Designing a Minibinder for a Fungal PRELI/MSF1 Protein

How does a small protein hold on to a surface that is part strand, part loop and part helix? A strand edge offers backbone hydrogen bonds and charged side chains, loops mix polar groups with rings, and a helix presents greasy patches. Our target, a fungal PRELI/MSF1 domain-containing protein, poses all three problems at once.

The target sequence: MKIFASQHEFDYSWDEVSTANWHKYCPWNDKSTHVIAVDTINRHVDAETGILRTERLITCKQSAPKWLSSFLGGQEVSHVYETSYVDPRAKKVTMCSLNMTWSDLLSVRETVVYRPCPSNPNKTVFDQHAKIIALCGGWQKIKNSIEEFTVDRFRQNAIKGREGFESVLEMSRKVFALERERQRMVQGAAA

The starting binder, 92 residues long: MDGELIPALPLYQLPDDPPPTVTLYDADDDPSEISLEAAYAAVRGARLRNIRERRNDDGSSSFELRLADGRRFRFTFAPGSVYIIDVDFFRL

Folding the sequences together gives this model.
Amino acid sequence: MKIFASQHEFDYSWDEVSTANWHKYCPWNDKSTHVIAVDTINRHVDAETGILRTERLITCKQSAPKWLSSFLGGQEVSHVYETSYVDPRAKKVTMCSLNMTWSDLLSVRETVVYRPCPSNPNKTVFDQHAKIIALCGGWQKIKNSIEEFTVDRFRQNAIKGREGFESVLEMSRKVFALERERQRMVQGAAA
Amino acid sequence: MDGELIPALPLYQLPDDPPPTVTLYDADDDPSEISLEAAYAAVRGARLRNIRERRNDDGSSSFELRLADGRRFRFTFAPGSVYIIDVDFFRL
């Protein structure tokens, strides 16, 4: 079993982060090019709690080394199932992911949490945790090699994903600022 | 019309980016071009089966709405376009 844990602070409010989070995997994010498709298959608000639940299927394409590719049958395409929860009362975004492909060989489970920085409401704390477990039968050396490769790939993608989300947040802020200014000019000129 | 405001379109772009082109695929998968406004009017209040975002091989990207009745509305964005879509506009 391998564990990945990461923390980061975004210089954006929780409201900005929770809004921008939908676009984390957007096609114009050049730091997530391994994500080739995202399908949103469910999205609803719980009437009692106000929590917004979203289910997404994420399609990734990345090469693997030849020794691992043989175990995977030559497949470079993988699917990740993501469930997200936006709780506006607690100001908490929780994202849970699990691999759907190769699930008999490997378990990758990730939890991400976004919360307001306690000392500064204009900042957001990001907490990331993942567990990586080889499930294949056989030799411990092969299990360790699968886990080591997987955690290293996960770390590389996590760094890129965080950098890409910074770019999404920057663009989201710019786009909405420009739209607010455009609306003010239209309203000021309207008769 | 009578005192009611028309809701804003769910798409925000940088000022110089071109608007997406919209292709409607009917239930038989036959394509036709429609305007952006006609596409949003057709999907307002409709129950969606799926929303799909895709990177295309030519560097363009697409945002596709699949309705329960089998129709698909594909919004294709030019390479390098930056856009924000208001997801609360749609119903799944």
């Amino acid at each position: 079993m391998k564990i990945f844990a990461s923390q980061h602070e975004f210089d954006y409010s929780w409201d900005e982060v929770s809004t921008a989070n939908w676009h984390k995997y957007c096609p114009w994010n050049d730091k997530s090019t391994h994500v080739i498709a995202v399908d949103t298959i469910n999205r609803h608000v719980d009437a009692e709690t106000g929590i917004l639940r979203t289910e997404r299927l994420i399609t990734c394409k990345q090469s693997a080394p030849k020794w691992l590719s043989s175990f995977l049958g030559g497949q470079e395409v993988s699917h990740v199932y993501e469930t997200s929860y936006v709780d506006p009362r607690a100001k908490k975004v929780t994202m849970c992911s699990l691999n759907m492909t190769w699930s008999d060989l490997l378990s990758v489970r990730e939890t991400v949490v976004y919360r307001p920085c306690p000392s500064n409401p204009n900042k957001t704390v990001f907490d990331q945790h993942a567990k990586i477990i080889a499930l294949c039968g056989g030799w411990q050396k092969i299990k360790n090699s699968i886990e080591e490769f997987t955690v290293d790939r996960f770390r590389q993608n996590a760094i890129k994903g965080r950098e890409g989300f910074e770019s999404v947040l920057e663009m989201s802020r710019k786009v909405f600022a420009l739209e607010r200014e455009r609306q003010r000019m239209v309203q000021g000129a309207a008769a | 019309m009578d005192g009611e405001l028309i809701p804003a379109l769910p798409l925000y772009q940088l000022p110089d980016d071109p608007p997406p082109t919209v292709t409607l695929y009917d239930a038989d998968d036959d394509p036709s071009e429609i305007s952006l406004e006609a596409a949003y009017a057709a999907v307002r209040g409709a129950r969606l089966r799926n929303i799909r975002e895709r990177r295309n091989d030519d560097g363009s990207s697409s945002f596709e709405l699949r309705l329960a009745d089998g129709r698909r509305f594909r919004f294709t964005f030019a390479p390098g376009s930056v856009y924000i879509i208001d997801v609360d506009f749609f119903r799944l």

Every complex here is modelled, and every binding outcome is a prediction, not a measurement. At the outset, the binder's third strand pairs with the target's strand from Ile36 to Thr40, while binder loops meet the target's loop around Trp28 and its helix around Val175. Each step is compared with the best design so far, the parent sequence.

How does a variant with R55H and Y83W stack up against the parent sequence? Its predicted binding is far behind. Binder Arg55 hydrogen-bonds to the target backbone at Pro27, Asn29, Ser32 and Val35, and binder Tyr83 rests against target Trp28. The variant finds no reliable placement. Histidine may be too short to do arginine's job, but this step cannot separate the replacements.

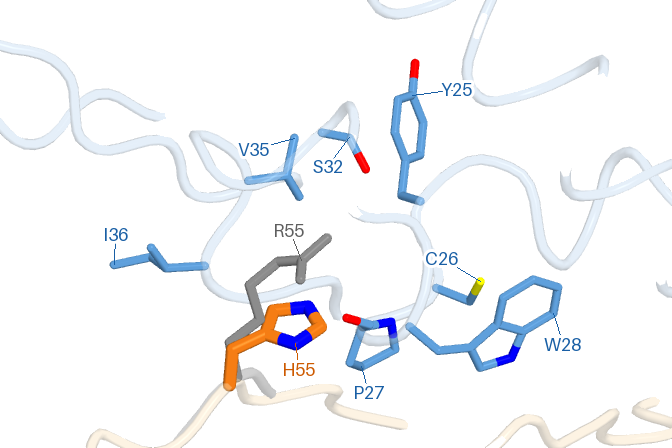
R55H overlaid on the parent pose near target Pro27, Ser32 and Val35, with the old side chain gray, the new one orange and target residues blue. Only one of the repeated predictions is pictured each time, with dashes for its possible hydrogen bonds; the description keeps to bonds found in a majority of the models.

If we built the E4Y variant, would it beat the parent sequence? Most likely yes, by the prediction, and it becomes the new parent. Neither glutamate nor tyrosine at this binder loop position touches the target steadily, and binder Asn50, Val87 and Leu92 even lose contacts. The contacts do not explain the gain.

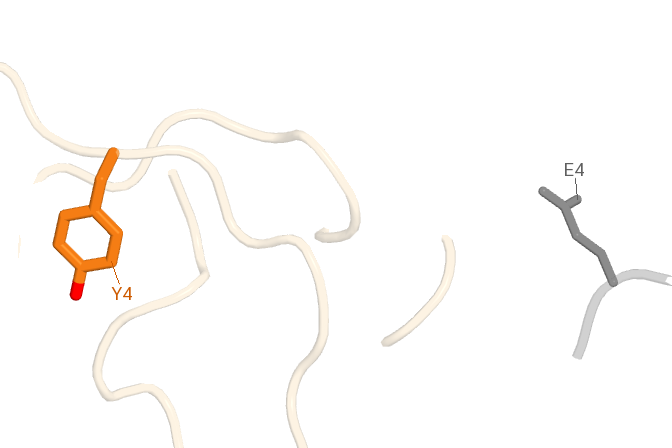
E4Y, with the old binder overlaid on the new pose and no target residue close enough to draw.

Do R49Q and R91N together weaken the interaction? Yes, in the model they do. Binder position 49, on the third strand, grazes target Ile41 before and after, and Asn91 brushes target Val45 where the loop's arginine had no steady partner. Binder Asn50 and Glu53 actually gain contacts. Removing positive charge might matter, but the contacts give no clear reason.

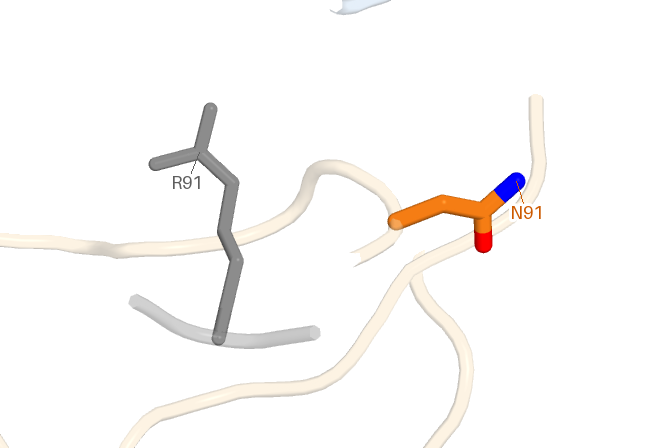
R91N, with the old binder overlaid on the new pose and no target residue in range.

True or false: L14Q with R55E costs the binder some binding. True, and the predicted loss is large, with no dependable pose remaining. Binder loop residue Leu14 lies against Met171 on the target helix, a greasy contact less suited to glutamine. Glutamate at 55 cannot donate hydrogen bonds to backbone carbonyls as arginine does. Either could be responsible.

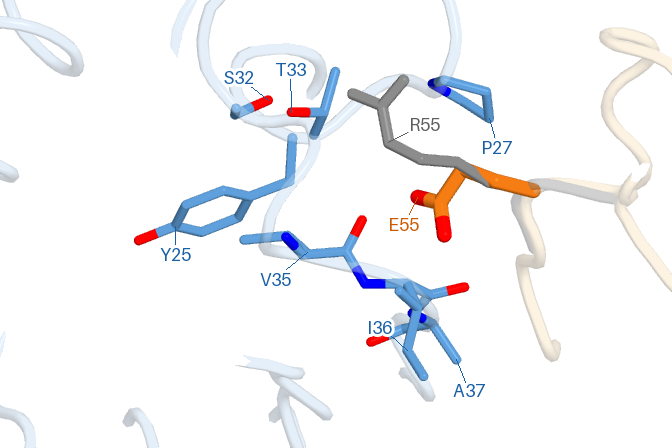
R55E overlaid on the parent pose near target Pro27, Ser32 and Val35.

Which way does affinity move with R55L alone? Downward, by the prediction. Arginine's hydrogen bonds to the target loop vanish, as does the backbone pairing with target Ile36, and leucine only skims Pro27 and Ile36. With the replacement isolated, we can infer that this spot wants hydrogen-bond donors, which a hydrocarbon side chain lacks.

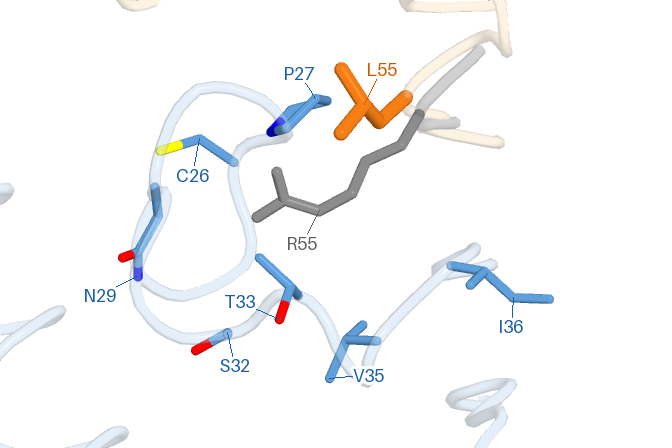
R55L beside target Pro27, Asn29, Val35 and Ile36.

Does a variant with I51R and R55V outperform the parent sequence? No, it is predicted to underperform badly, and its position is uncertain. Binder Ile51 pairs with target Thr40 through its backbone, which arginine could in principle also do. Valine at 55 is short and nonpolar, making it the likelier culprit, though I51R may contribute.

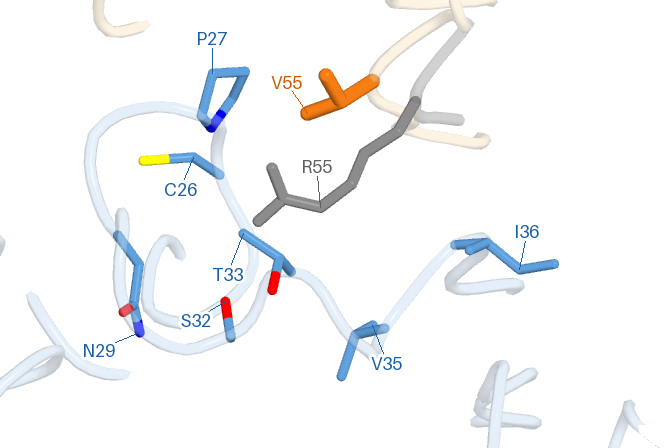
R55V beside target Pro27, Ser32 and Val35.

Where does D2N with Y83W stand against the parent sequence? Ahead in predicted binding, so both are carried forward. Binder position 2 has no steady contact either way. Trp83 keeps tyrosine's packing and backbone hydrogen bond with target Trp28, and its broader ring also reaches Pro27. Elsewhere, binder Asn50, Glu53 and Val87 gain contacts with target Asp39, Pro27 and Arg43, respectively. The larger ring plausibly helps, though it is not isolated, and our first step's loss now points more toward R55H.

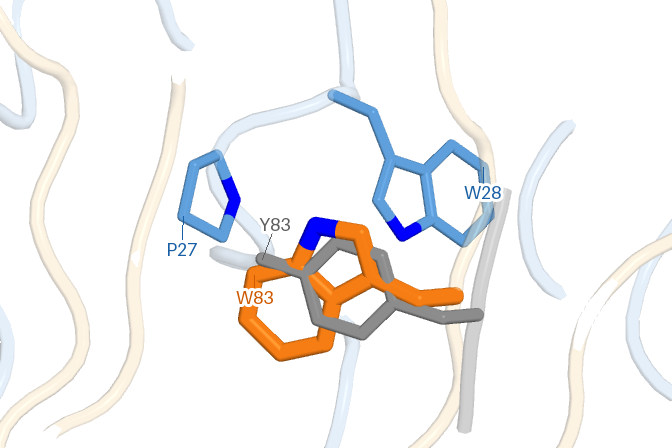
Y83W beside target Pro27 and Trp28.

Suppose we made I51Q with E53Y: would it beat the parent sequence? Probably not; the model has it falling short. Both binder residues keep their strand pairing. Gln51 adds packing on target Thr40, and Tyr53 spreads from Pro27 onto Tyr25, Cys26 and Val38, hydrogen-bonding to the Tyr25 backbone. But the binder shifts. Although its Phe89 finds new contacts, its Asp88 loses a salt bridge to target Arg43, and Val87 and Leu92 lose their packing. Local gains seem to be paid for elsewhere.

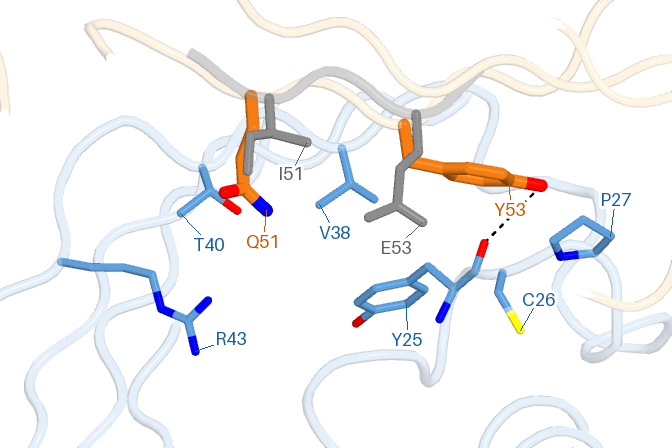
E53Y and I51Q near target Tyr25, Pro27, Val38 and Thr40.

Is the interaction weakened by R55Q with W83Y? Yes, greatly, according to the prediction. Binder Tyr83 makes the same contacts as the tryptophan, but Gln55 retains only its backbone pairing with target Ile36. The binder shifts, again losing the Val87, Asp88 and Leu92 contacts. Polarity alone at 55 appears insufficient, although undoing Trp83 may add to the loss.

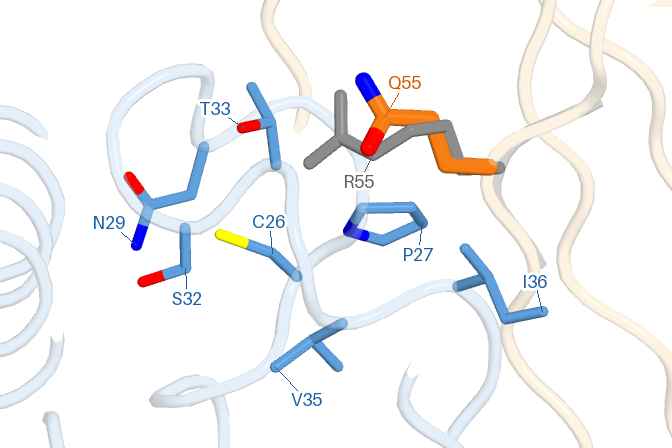
R55Q beside target Pro27, Asn29, Val35 and Ile36.

True or false: Y12K with R52A costs binding. True, the predicted loss is severe, and no convincing complex forms. Binder loop residue Tyr12 lies across Val175, Phe176 and Glu179 of the target helix, and binder Arg52 forms a salt bridge with target Asp39. Lysine lacks the flat ring and alanine the charge, so we cannot say which matters more.

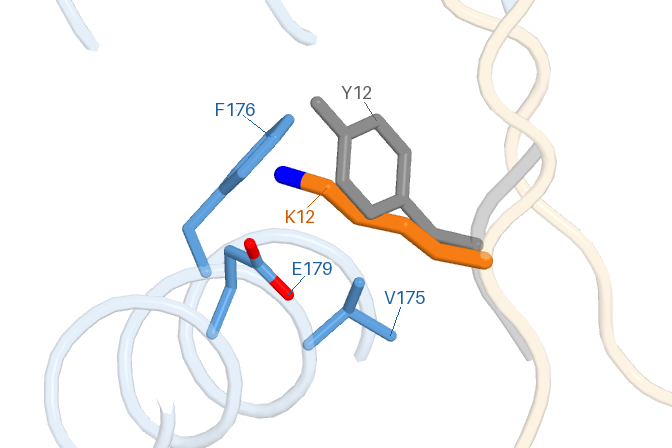
Y12K overlaid on the parent pose near target Val175, Phe176 and Glu179.

Where does affinity go with R55L, now that the parent sequence carries Asn2 and Trp83? Sharply downward in the model, this time without a trustworthy pose. Those replacements evidently cannot make up for arginine's bonds to the target backbone at Pro27, Asn29 and Val35.

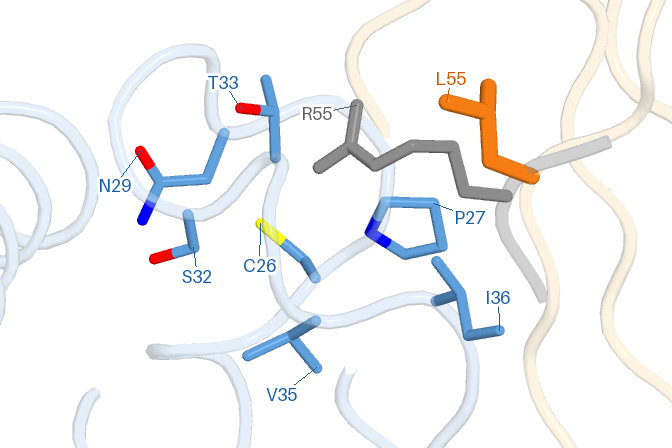
R55L overlaid on the parent pose near target Pro27, Asn29 and Val35.

Does N50P with S81L outperform the parent sequence? No, it is predicted to do far worse, with no secure placement. Binder Asn50 hydrogen-bonds to target Asp39 and rests on Ile41; proline cannot donate a hydrogen bond and may distort the strand. Binder Ser81 only grazes target Trp28, where leucine might crowd the loop. Both explanations remain open.

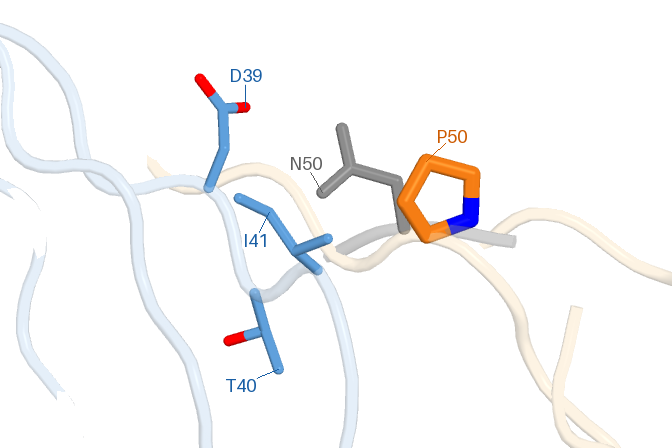
N50P beside target Asp39, Thr40 and Ile41.

How does D88E with L92E compare with the parent sequence? Far behind in predicted binding, and the pose is unresolved. Binder Asp88 forms a salt bridge with target Arg43, and glutamate keeps the charge but changes the reach. The binder's terminal Leu92 nestles against target Thr40, where glutamate swaps grease for charge. Either change could unsettle this end of the interface.

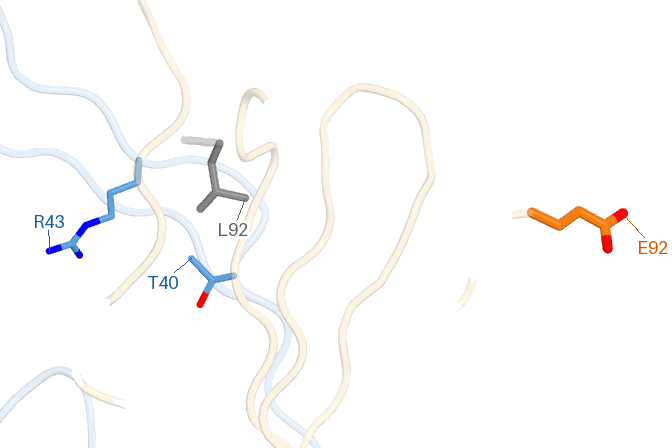
L92E overlaid on the parent pose near target Thr40 and Arg43.

Would a variant with R54S and R55D, once built, beat the parent sequence? Probably not; it is predicted to fall far short, and settles nowhere reliably. Binder Arg54 only brushes target Pro27, Ile36 and Ala37, so suspicion falls mainly on Asp55, a short, negative side chain that should suit the loop's carbonyl oxygens poorly.

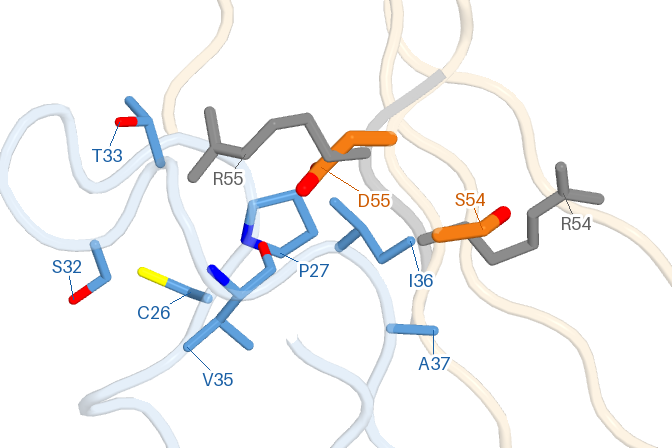
R55D and R54S overlaid on the parent pose near target Pro27, Val35, Ile36 and Ala37.

Do V82P and I85F weaken the interaction? No, it is predicted to tighten, and both are kept. Binder Pro82 preserves valine's packing on target Trp28 and Met171. Where Ile85 only grazed target His23, Phe85 hydrogen-bonds through its backbone to Trp22 and His23, and binder Ile51 now also meets Trp22. Perhaps proline stiffens the loop in a useful shape, but the credit belongs to the pair.

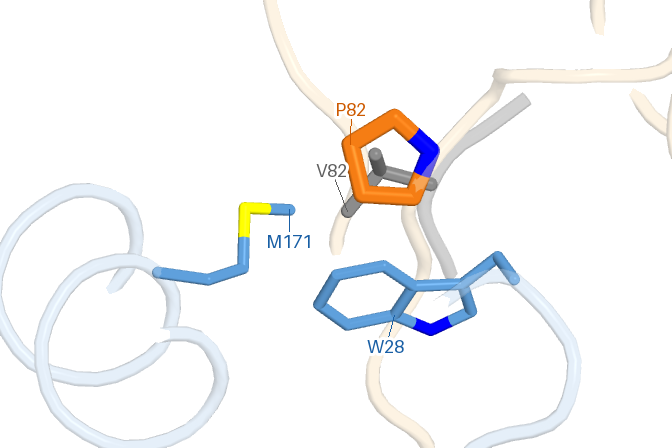
V82P beside target Trp28 and Met171.

The best design overall therefore carries D2N, E4Y, V82P, Y83W and I85F. It is predicted to bind far better than the start, with a confidently modelled interface.

Its sequence: MNGYLIPALPLYQLPDDPPPTVTLYDADDDPSEISLEAAYAAVRGARLRNIRERRNDDGSSSFELRLADGRRFRFTFAPGSPWIFDVDFFRL

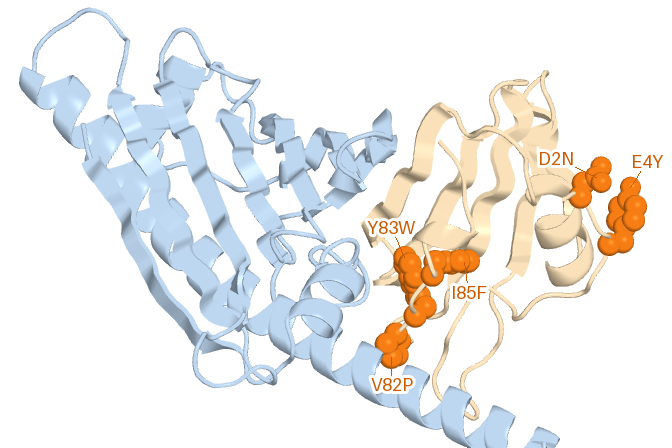
The final complex, with the target pale blue, the binder pale orange and side chains that differ from the start as orange spheres.

So what does this target want? The predictions favor, above all, arginine at binder position 55, donating hydrogen bonds to the target's loop backbone; every variant that replaced it fared worse. They favor an intact strand, pairing through binder positions 51, 53 and 55, with Asn50 and Arg52 facing target Asp39. In the binder's loop they favor Pro82, Trp83 and Phe85 against the target stretch from Trp22 to Trp28, while the gain from Tyr4 stays unexplained.

With less certainty, since these were changed only in pairs, they favor keeping the binder's aromatic Tyr12 and greasy Leu14 on the target helix, Asp88 opposite target Arg43, and nonpolar Leu92 on target Thr40. They argue against shorter, nonpolar or acidic side chains at 55, proline in the pairing strand, and extra contacts that come with a shift of the whole binder.